The target is an aspartyl/asparaginyl/proline hydroxylase domain-containing protein from a Chloroflexota bacterium.

Target sequence: MTIEKLKHYIDIDRVYTEIDTFVLSEDQFQDQLNDTYLSLQICLQGTDEEMDPYFGSRRMHTDFSEEDFNVFLFPELDYTNAIIYDLKMVRTRIMIMKPKTCLSVHQDPAKRIHIPIETNENCFLMINQYAHHLFADGSAYLCDTTQSHTAINAGLDGNRLHLVGINPEMS

Starting antibody Fv, numbered sequentially along each chain: VH: EVQLQQSGAELVRAGSSVKMSCKASGYKSKFVAFNWVKQRPGQGLEWIGYIYPFKDFTKYNEKFKGKTTLTVDKSSSTAYMQLRSLTSEDSAVYFCARESGFAEVFDLAYWGQGTTLTVSS VL: DIQMTQTTSSLSASLGDRVTISCRASQDIYKNLNWYQQKPDGTVKLLIYYASNLQSGVPSRFSGSGSGTDYSLTISNLEQEDIATYFCQQYYSILITFGGGTKLEIK

Predicted starting complex, target first:
């Protein structure tokens, strides 16, 4: 099974509202968000030593393992942080994919949990040549991204916004 | 369209300071870092560090820590690099660069045109 | 510090040739490697990211390969516009480092 729908229910409208209010605020202006052409990552968790959301979003081959990223960087996200905690997620990132964007094929070191917050019918996670659409229906999905995979937003308008993290116990 | 426009060439005396700029257009998010790279004449490229506009987080190549200061004005999407106590070793072209934000990788996808600094004795 | 070595500093080839530029890391960098082109006017652009992925807008005659410590950039069917200096760059460590560059000239 390449995609497993987890049984936890998530009020994704509350998640969206918290992220929009407390993280993306100044960047939700139309021109600023539209400046992102491929993707945007904002890490919601850091380490004891690294509180820099940028460091957590890209440098996973350093002195830290992914599970070290377990300190919440945005304490205002009361509900979202509770969901992350309940799902035992580490290195959880906001990932925004603009329309008409395709990532290169790659492999992750561990399976990823995706929580779709905003999506459209033309967004797909491609794993081993099969297309999967993850619904923004309040579900979290465990995705075997240790296999060859990529992500596509083939929509004409509208970003894809997912929370993406790791549960080390499910990898 | 993403563009990084750097300030013009500088000719300065040894011992002084200089501050150069890098203005982003079409790509203005506070969640995207500005990276700086040095290239001496006939030499390769050397990473100086980055500034992340969200809360002004910085990281420096240790070689440049006492030499450089990185700042950013978020309202104008302009990053600045100040070099102090200039010597002839500081004569170089200085680039600003920005990553694409592609997941799990780091790539300097966008580059400014470079600022040439000449330090005279 | 991870040192990136491009042992060939200068290379001459004819139009239409296949050219390979090598890059070696001082340790395993697990494909965390990019390739850049610097034109004679000084402009720099990204060609290849994560060892083998072609950046958008880059001609398909460019390709990258390698793993571990050994990486290559290949240019098939060399064209006049490919006169440039080519740099590899690792990002496995926080301290990003570049190779010394390989200057490509056309006979």
């Amino acid at each position: 099974m390449t995609i497993e729908k987890l049984k936890h229910y998530i009020d994704i409208d509350r998640v969206y509202t918290e992220i929009d209010t407390f993280v993306l605020s100044e960047d939700q202006f139309q021109d600023q968000l539209n400046d992102t052409y491929l993707s945007l990552q904002i890490c919601l968790q850091g380490t004891d030593e690294e509180m820099d959301p940028y460091f957590g979003s890209r440098r996973m081959h350093t002195d830290f393992s992914e599970e070290d990223f377990n300190v919440f960087l945005f304490p205002e996200l009361d509900y979202t942080n509770a969901i992350i905690y309940d799902l035992k997620m580490v290195r959880t990132r906001i990932m925004i994919m603009k329309p008409k964007t395709c990532l290169s094929v790659h492999q992750d070191p561990a399976k990823r949990i995706h929580i779709p917050i905003e999506t459209n019918e033309n967004c797909f996670l491609m794993i081993n040549q099969y297309a999967h659409h993850l619904f923004a229906d309040g579900s979290a999905y465990l995705c075997d991204t240790t296999q060859s995979h990529t992500a596509i937003n083939a929509g004409l308008d509208g970003n894809r916004l997912h929370l993406v993290g790791i549960n080390p116990e499910m990898s | 369209e993403v563009q990084l426009q750097q300030s013009g060439a500088e000719l300065v005396r040894a011992g002084s300071s200089v501050k150069m700029s890098c203005k982003a257009s079409g790509y203005k998010s506070k969640f995207v870092a500005f990276n700086w790279v040095k290239q001496r004449p006939g030499q390769g490229l050397e990473w100086i560090g980055y500034i992340y506009p969200f809360k002004d987080f910085t990281k420096y190549n240790e070689k440049f820590k006492g030499k450089t200061t990185l700042t950013v004005d978020k309202s104008s999407s302009t990053a600045y690099m100040q070099l102090r106590s200039l010597t002839s070793e500081d004569s170089a072209v200085y680039f600003c660069a920005r990553e694409s934000g592609f997941a799990e990788v780091f790539d300097l996808a966008y580059w400014g045109q470079g600022t040439t600094l000449t330090v005279s004795s | 510090d991870i040192q990136m070595t491009q042992t060939t500093s200068s290379l001459s080839a004819s139009l239409g040739d296949r050219v390979t530029i090598s890059c070696r890391a001082s340790q395993d960098i697990y494909k965390n490697l990019n390739w850049y082109q610097q034109k004679p006017d000084g402009t720099v652009k990204l060609l290849i990211y994560y060892a083998s992925n072609l950046q958008s807008g880059v001609p398909s005659r460019f390709s990258g390969s390698g793993s571990g410590t050994d990486y290559s950039l290949t240019i098939s069917n060399l064209e006049q516009e490919d006169i440039a200096t080519y740099f590899c760059q690792q990002y496995y460590s926080i301290l990003i480092t570049f190779g010394g560059g390989t200057k490509l000239e056309i006979k």

All structures and binding effects described here are computed predictions rather than measurements.

## Heavy-chain D107E

The first replacement, D107E, lengthens heavy-chain Asp107, a CDR-H3 residue with no consistent target contact. It seems from the prediction that this variant binds more strongly than the starting design, and it becomes the parent. Glu107 has no consistent contact either, so any benefit is probably indirect. Heavy-chain Tyr27 now meets target Gln32 and Leu33, and heavy-chain Tyr110 hydrogen-bonds to the backbone of target Thr36.

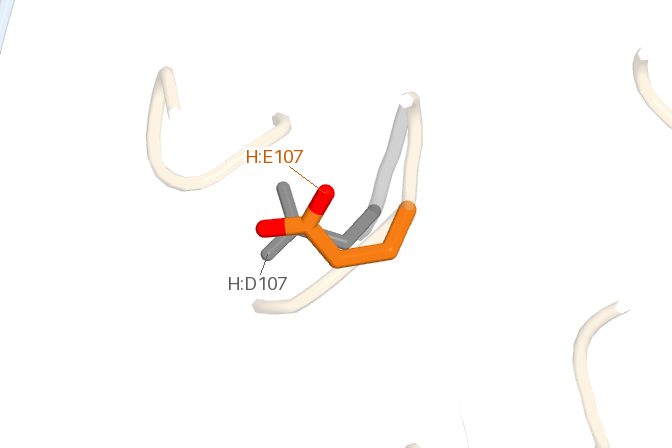
Heavy-chain D107E, with the old side chain gray and the new one orange; target residues, blue in these close-ups, are too distant to appear. Only one of the repeated predictions is pictured each time, with dashes for its possible hydrogen bonds; the text goes by what most predictions agree on, which may be fewer bonds.

## Heavy-chain Y50K

Heavy-chain Tyr50, in CDR-H2, hydrogen-bonds to target Asp52 and rests against target Tyr54. All told, the Y50K variant is predicted to bind far more weakly, and the parent stays. No reliable binding arrangement emerges. Lysine could in principle pair with Asp52, but its flexible chain is probably a poor substitute for a ring that holds a hydroxyl in place.

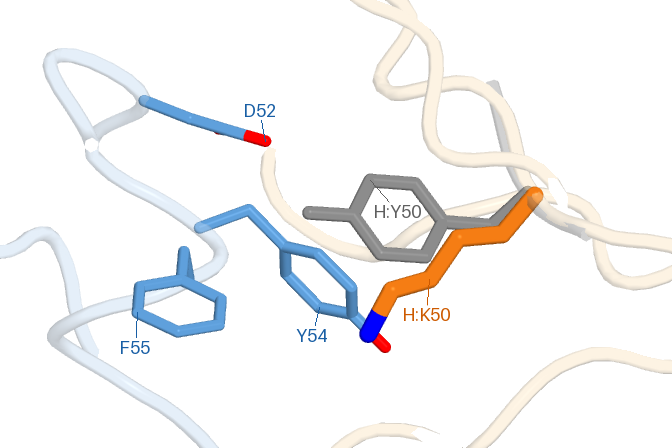
Heavy-chain Y50K laid onto the parent's pose, with target Asp52, Tyr54 and Phe55.

## Heavy-chain F31R and light-chain Y91N

F31R replaces a CDR-H1 ring lying against target Val23, Leu24, Leu40 and Ile42, while Y91N replaces a CDR-L3 ring touching target Arg59. Under these replacements, predicted affinity drops sharply, and neither is kept. The antibody cannot be placed with confidence. A charge on that hydrophobic patch is a plausible cause, though the light-chain change may also contribute.

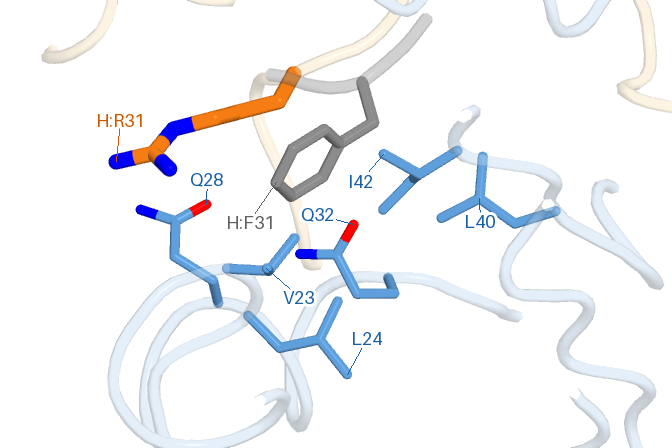
Heavy-chain F31R laid onto the parent's pose, with target Val23, Leu24, Leu40 and Ile42.

## Heavy-chain F102N and light-chain Y92D

F102N and Y92D exchange two rings for small polar groups. Heavy-chain Phe102, in CDR-H3, touches target Leu103, and light-chain Tyr92, in CDR-L3, touches target Thr62. Per the model, the pair probably boosts affinity, and this variant becomes the parent.

Asn102 hydrogen-bonds to target Ser104. Asp92 lies against target Met60 and His61 and bonds to His61 and Thr62 through both side chain and backbone. Heavy-chain Gly101 also gains a backbone bond to target Ser39. Short polar side chains seem to suit these loops, although the credit cannot be divided between them.

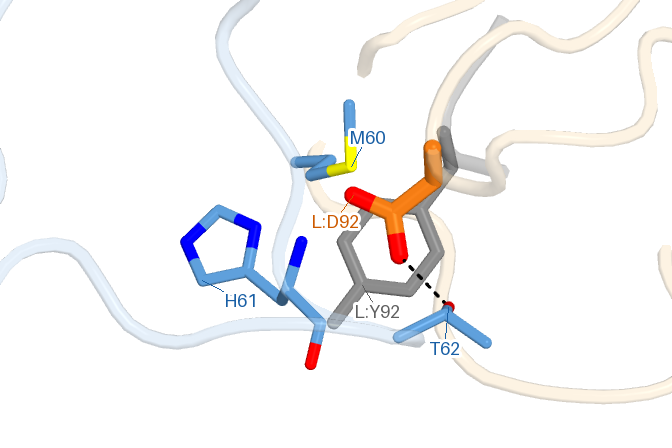
Light-chain Y92D with target Met60, His61 and Thr62.

## Heavy-chain S29D

Heavy-chain Ser29, in CDR-H1, hydrogen-bonds to target Gln32. In the calculation, S29D appears to compromise binding, so serine stays. Asp29 loses that bond and lies against target Tyr37 and Leu40, while heavy-chain Phe31 loses contact with target Gln32 and Leu40. The replacement may unsettle the loop that positions this ring.

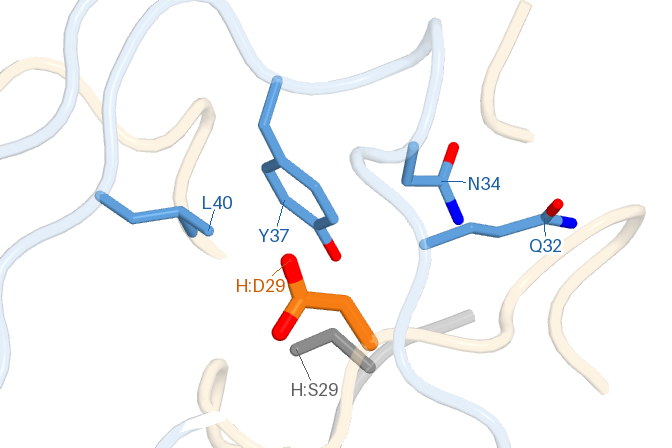
Heavy-chain S29D with target Gln32, Asn34, Tyr37 and Leu40.

## Heavy-chain F31K, N102R and A103P

This variant combines F31K, N102R and A103P. Heavy-chain Phe31 touches target Leu24, Gln32, Leu40 and Ile42, and heavy-chain Asn102 bonds to target Ser104. The backbone of heavy-chain Ala103 bonds to target Ser39 and Gln41. It seems that the modelled variant binds far less strongly than the parent, and it is discarded.

No dependable complex is found. Any of the three could be responsible: lysine brings charge to a hydrophobic patch, arginine is much longer than asparagine, and proline cannot donate a backbone hydrogen bond.

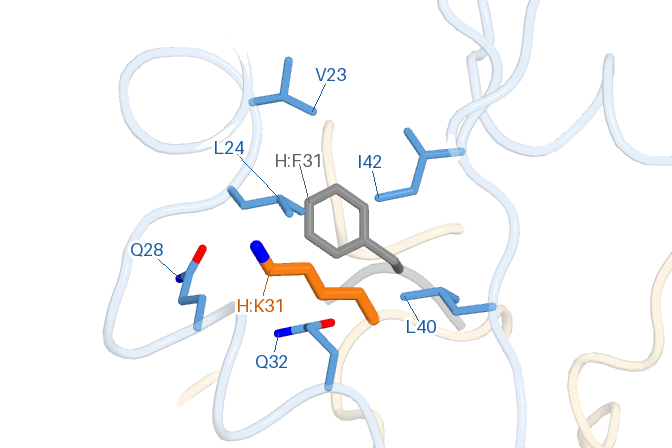
Heavy-chain F31K laid onto the parent's pose, with target Leu24, Gln32, Leu40 and Ile42.

## Heavy-chain Y52W

Y52W enlarges a CDR-H2 ring that sits against target Pro53 and Tyr54. All told, the variant is expected to bind much more weakly, and tyrosine stays. Trp52 reaches the same two residues, but heavy-chain Phe54 loses contact with target Pro53. The larger ring may crowd its neighbor, though the contacts hardly explain so large a decline.

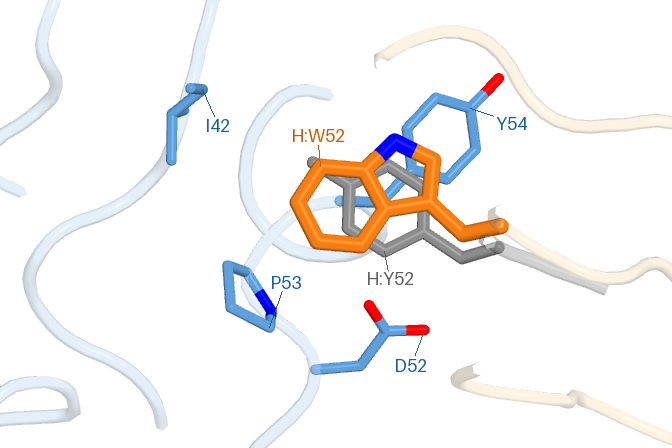
Heavy-chain Y52W with target Ile42, Asp52, Pro53 and Tyr54.

## Heavy-chain S29N and light-chain D92Q

S29N alters the heavy-chain serine bonded to target Gln32, and D92Q alters the light-chain aspartate bonded to target His61 and Thr62. Under this pair, computed affinity goes down, and the parent stands.

Asn29 bonds to the backbone of target Gln32, but Gln92 only grazes the target loop, perhaps because it is too long. As with S29D, heavy-chain Phe31 loses target Leu40, so either replacement could carry a cost.

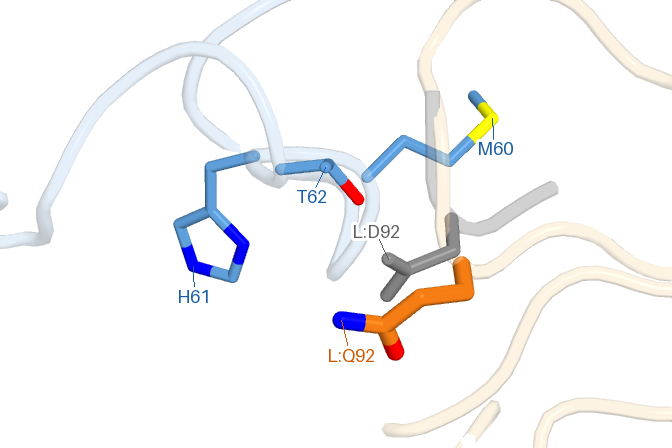
Light-chain D92Q with target Met60, His61 and Thr62.

## Heavy-chain G101D

G101D adds a charged side chain to the CDR-H3 glycine whose backbone bonds to target Ser39. Per the model, it probably lowers affinity severely, so glycine is retained. The prediction settles on no trustworthy complex. Such close backbone pairing may leave no room for aspartate, or may need a conformation that glycine adopts more easily.

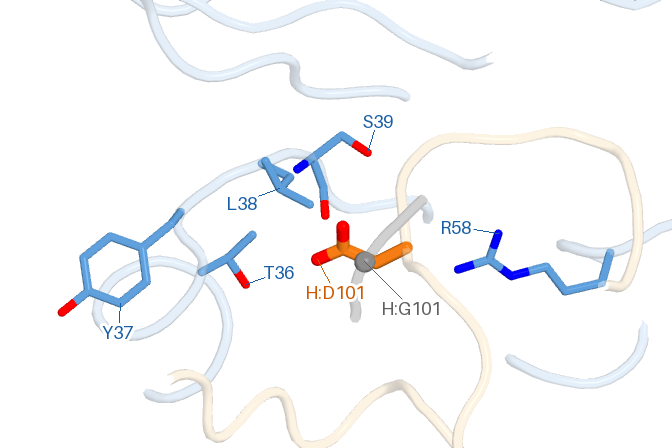
Heavy-chain G101D with target Tyr37, Leu38, Ser39 and Arg58.

## Light-chain Y49I, I94M and L95V

Y49I, I94M and L95V all fall in the light chain. Framework Tyr49 hydrogen-bonds to target Ser104. In CDR-L3, Ile94 touches target Phe55, Asp63 and Phe64 and bonds to Asp63 through its backbone, while Leu95 has no lasting contact. In the calculation, the trio appears to boost binding, and all three enter the parent.

Met94 keeps the backbone bond and lies against target Phe55, Arg58 and Met60. Ile49 only brushes target Ser104, and Val95 still has no regular partner. Heavy-chain Ser100 gains a backbone bond to target Leu38, and heavy-chain Val105 meets target His106. The gain may therefore reflect a better-seated CDR-H3, with no single replacement identifiable as its source.

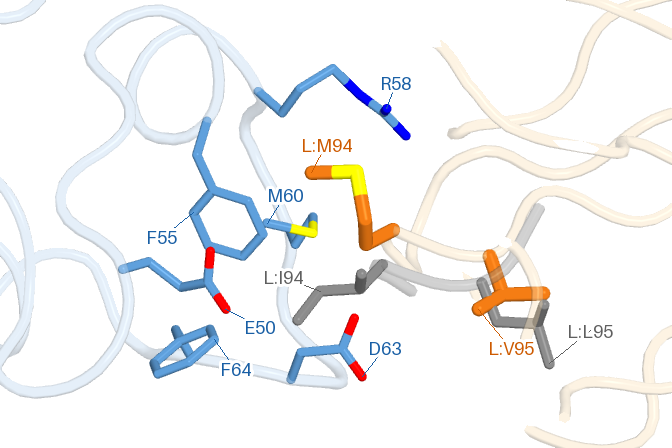
Light-chain I94M and L95V with target Phe55, Arg58, Met60 and Asp63.

## Light-chain M94S

M94S shortens the light-chain side chain that spans target Phe55, Arg58 and Met60. It seems that the modelled variant binds about as strongly as the parent, which remains in place. Ser94 keeps the contact with target Phe55 and the backbone bond to target Asp63, and adds a side-chain bond to Asp63. That bond may offset the lost packing.

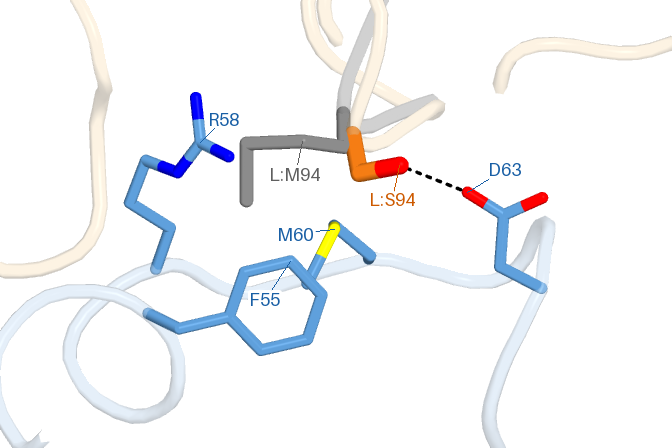
Light-chain M94S with target Phe55, Arg58, Met60 and Asp63.

## Heavy-chain E104G and light-chain D92N and M94F

E104G removes a CDR-H3 glutamate that forms salt bridges with target Arg91, Arg93 and Arg112 but also lies near target Glu66 and Asp108. D92N and M94F alter the light-chain contacts with target His61 and Thr62 and with target Phe55, Arg58 and Met60, respectively. All told, the variant is predicted to bind about the same, and the parent is kept.

Gly104 makes a backbone bond to target Arg59. Asn92 holds target His61 but loses Thr62, while Phe94 touches target Phe55 and bonds through its backbone to Arg58 and Asp63. The salt bridges may be worth less than they look, given the like charges nearby, or the other replacements may compensate.

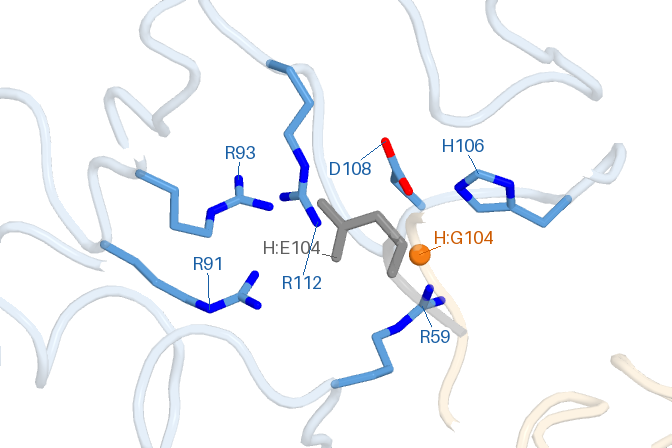
Heavy-chain E104G with target Arg59, Arg91, Arg93, Asp108 and Arg112.

## Light-chain I49Y and M94G

I49Y restores tyrosine where light-chain Ile49 skims target Ser104. M94G strips the side chain from light-chain Met94, which touches target Phe55, Arg58 and Met60. Under these replacements, expected affinity falls steeply, and both are dropped.

Tyr49 regains its bond to target Ser104, but Gly94 scarcely reaches target Phe55 and loses the backbone bond to Asp63. The backbone pairing of CDR-H3 with target Leu38 and Ser39 also disappears. Earlier parents tolerate Tyr49, so a loop loosened by glycine is the likelier, though unproven, cause.

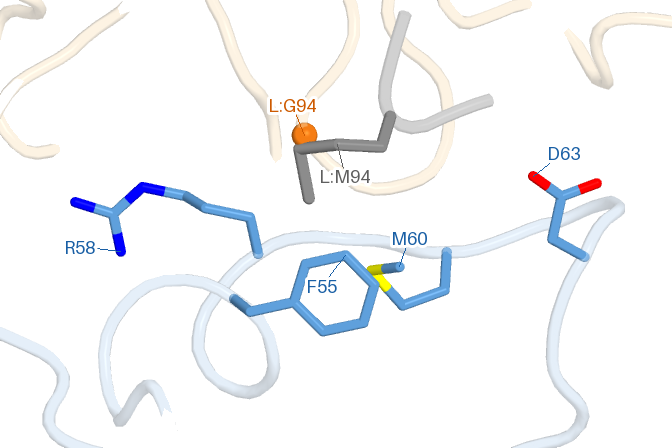
Light-chain M94G with target Phe55, Arg58, Met60 and Asp63.

## Heavy-chain Y50F

Y50F removes only the hydroxyl from heavy-chain Tyr50, which bonds to target Asp52 and rests against target Tyr54. Per the model, this probably lowers affinity greatly, and the parent is unchanged. No convincing complex results. Since the ring remains, the hydrogen bond to Asp52 is likely a key anchor.

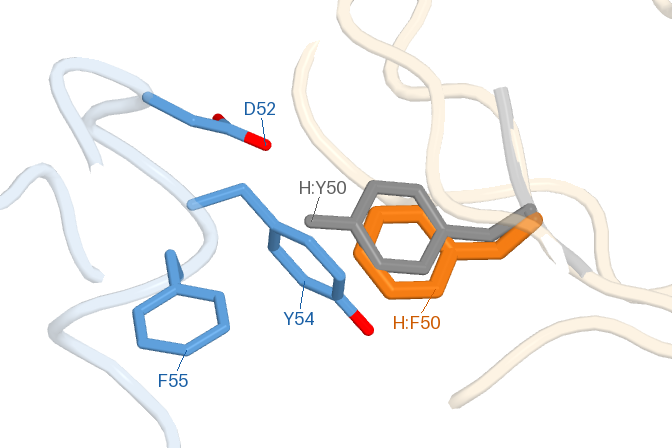
Heavy-chain Y50F laid onto the parent's pose, with target Asp52, Tyr54 and Phe55.

## Heavy-chain Y50I and K59F

Y50I replaces the same tyrosine, and K59F replaces a CDR-H2 lysine that forms a salt bridge with target Glu50 and touches target Phe55. In the calculation, the pair appears to compromise binding badly, and it is set aside.

Neither new residue holds a target contact. The antibody shifts, and heavy-chain Phe31 leaves target Leu24, Leu40 and Ile42. Losing the bond to target Asp52 fits the other results at position 50, while the lost salt bridge may add to the cost.

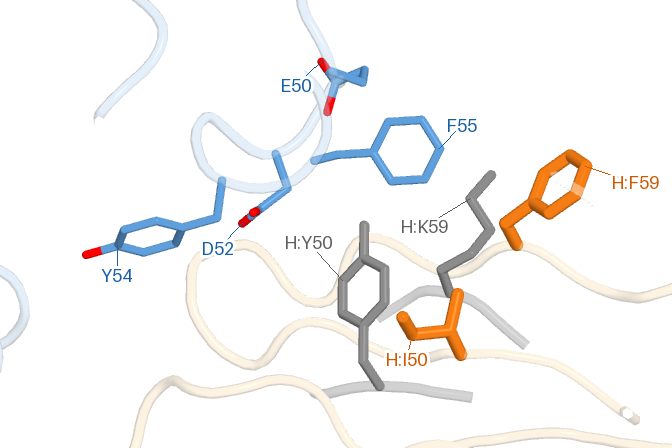
Heavy-chain Y50I and K59F with target Glu50, Asp52, Tyr54 and Phe55.

## What the predictions favor

The best design carries heavy-chain F102N and D107E with light-chain Y49I, Y92D, I94M and L95V. Its interface is modelled with confidence, and it is predicted to bind far more strongly than the starting design.

Final sequence: VH: EVQLQQSGAELVRAGSSVKMSCKASGYKSKFVAFNWVKQRPGQGLEWIGYIYPFKDFTKYNEKFKGKTTLTVDKSSSTAYMQLRSLTSEDSAVYFCARESGNAEVFELAYWGQGTTLTVSS VL: DIQMTQTTSSLSASLGDRVTISCRASQDIYKNLNWYQQKPDGTVKLLIIYASNLQSGVPSRFSGSGSGTDYSLTISNLEQEDIATYFCQQYDSMVITFGGGTKLEIK

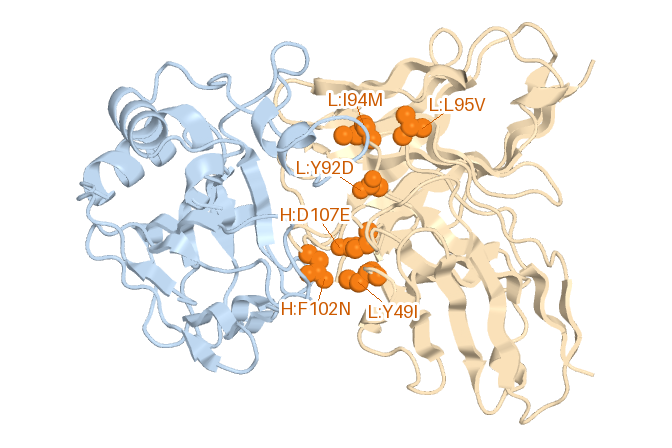
The final complex, with the target pale blue, the antibody pale orange and the replaced side chains as orange spheres.

In the heavy chain, the predictions favor Tyr50, with its hydroxyl bonded to target Asp52, and tyrosine rather than tryptophan at position 52, against target Pro53 and Tyr54. They favor Gly101 for backbone pairing with target Ser39, and Ser29 near target Gln32. Phe31 suits the hydrophobic patch of target Leu24, Leu40 and Ile42, although it is never replaced alone.

Short polar residues are favored as a pair at heavy-chain 102, facing target Ser104, and light-chain 92, facing target His61 and Thr62. Light-chain 94 accepts varied side chains in designs that keep its backbone bond to target Asp63. The salt bridges of heavy-chain Glu104 appear dispensable in at least one combination.

The predictions argue against losing the hydroxyl at heavy-chain 50, enlarging heavy-chain 52 or putting aspartate at heavy-chain 29 or 101. On evidence from combined replacements only, they also discourage positive charge at heavy-chain 31, glutamine at light-chain 92 and glycine at light-chain 94.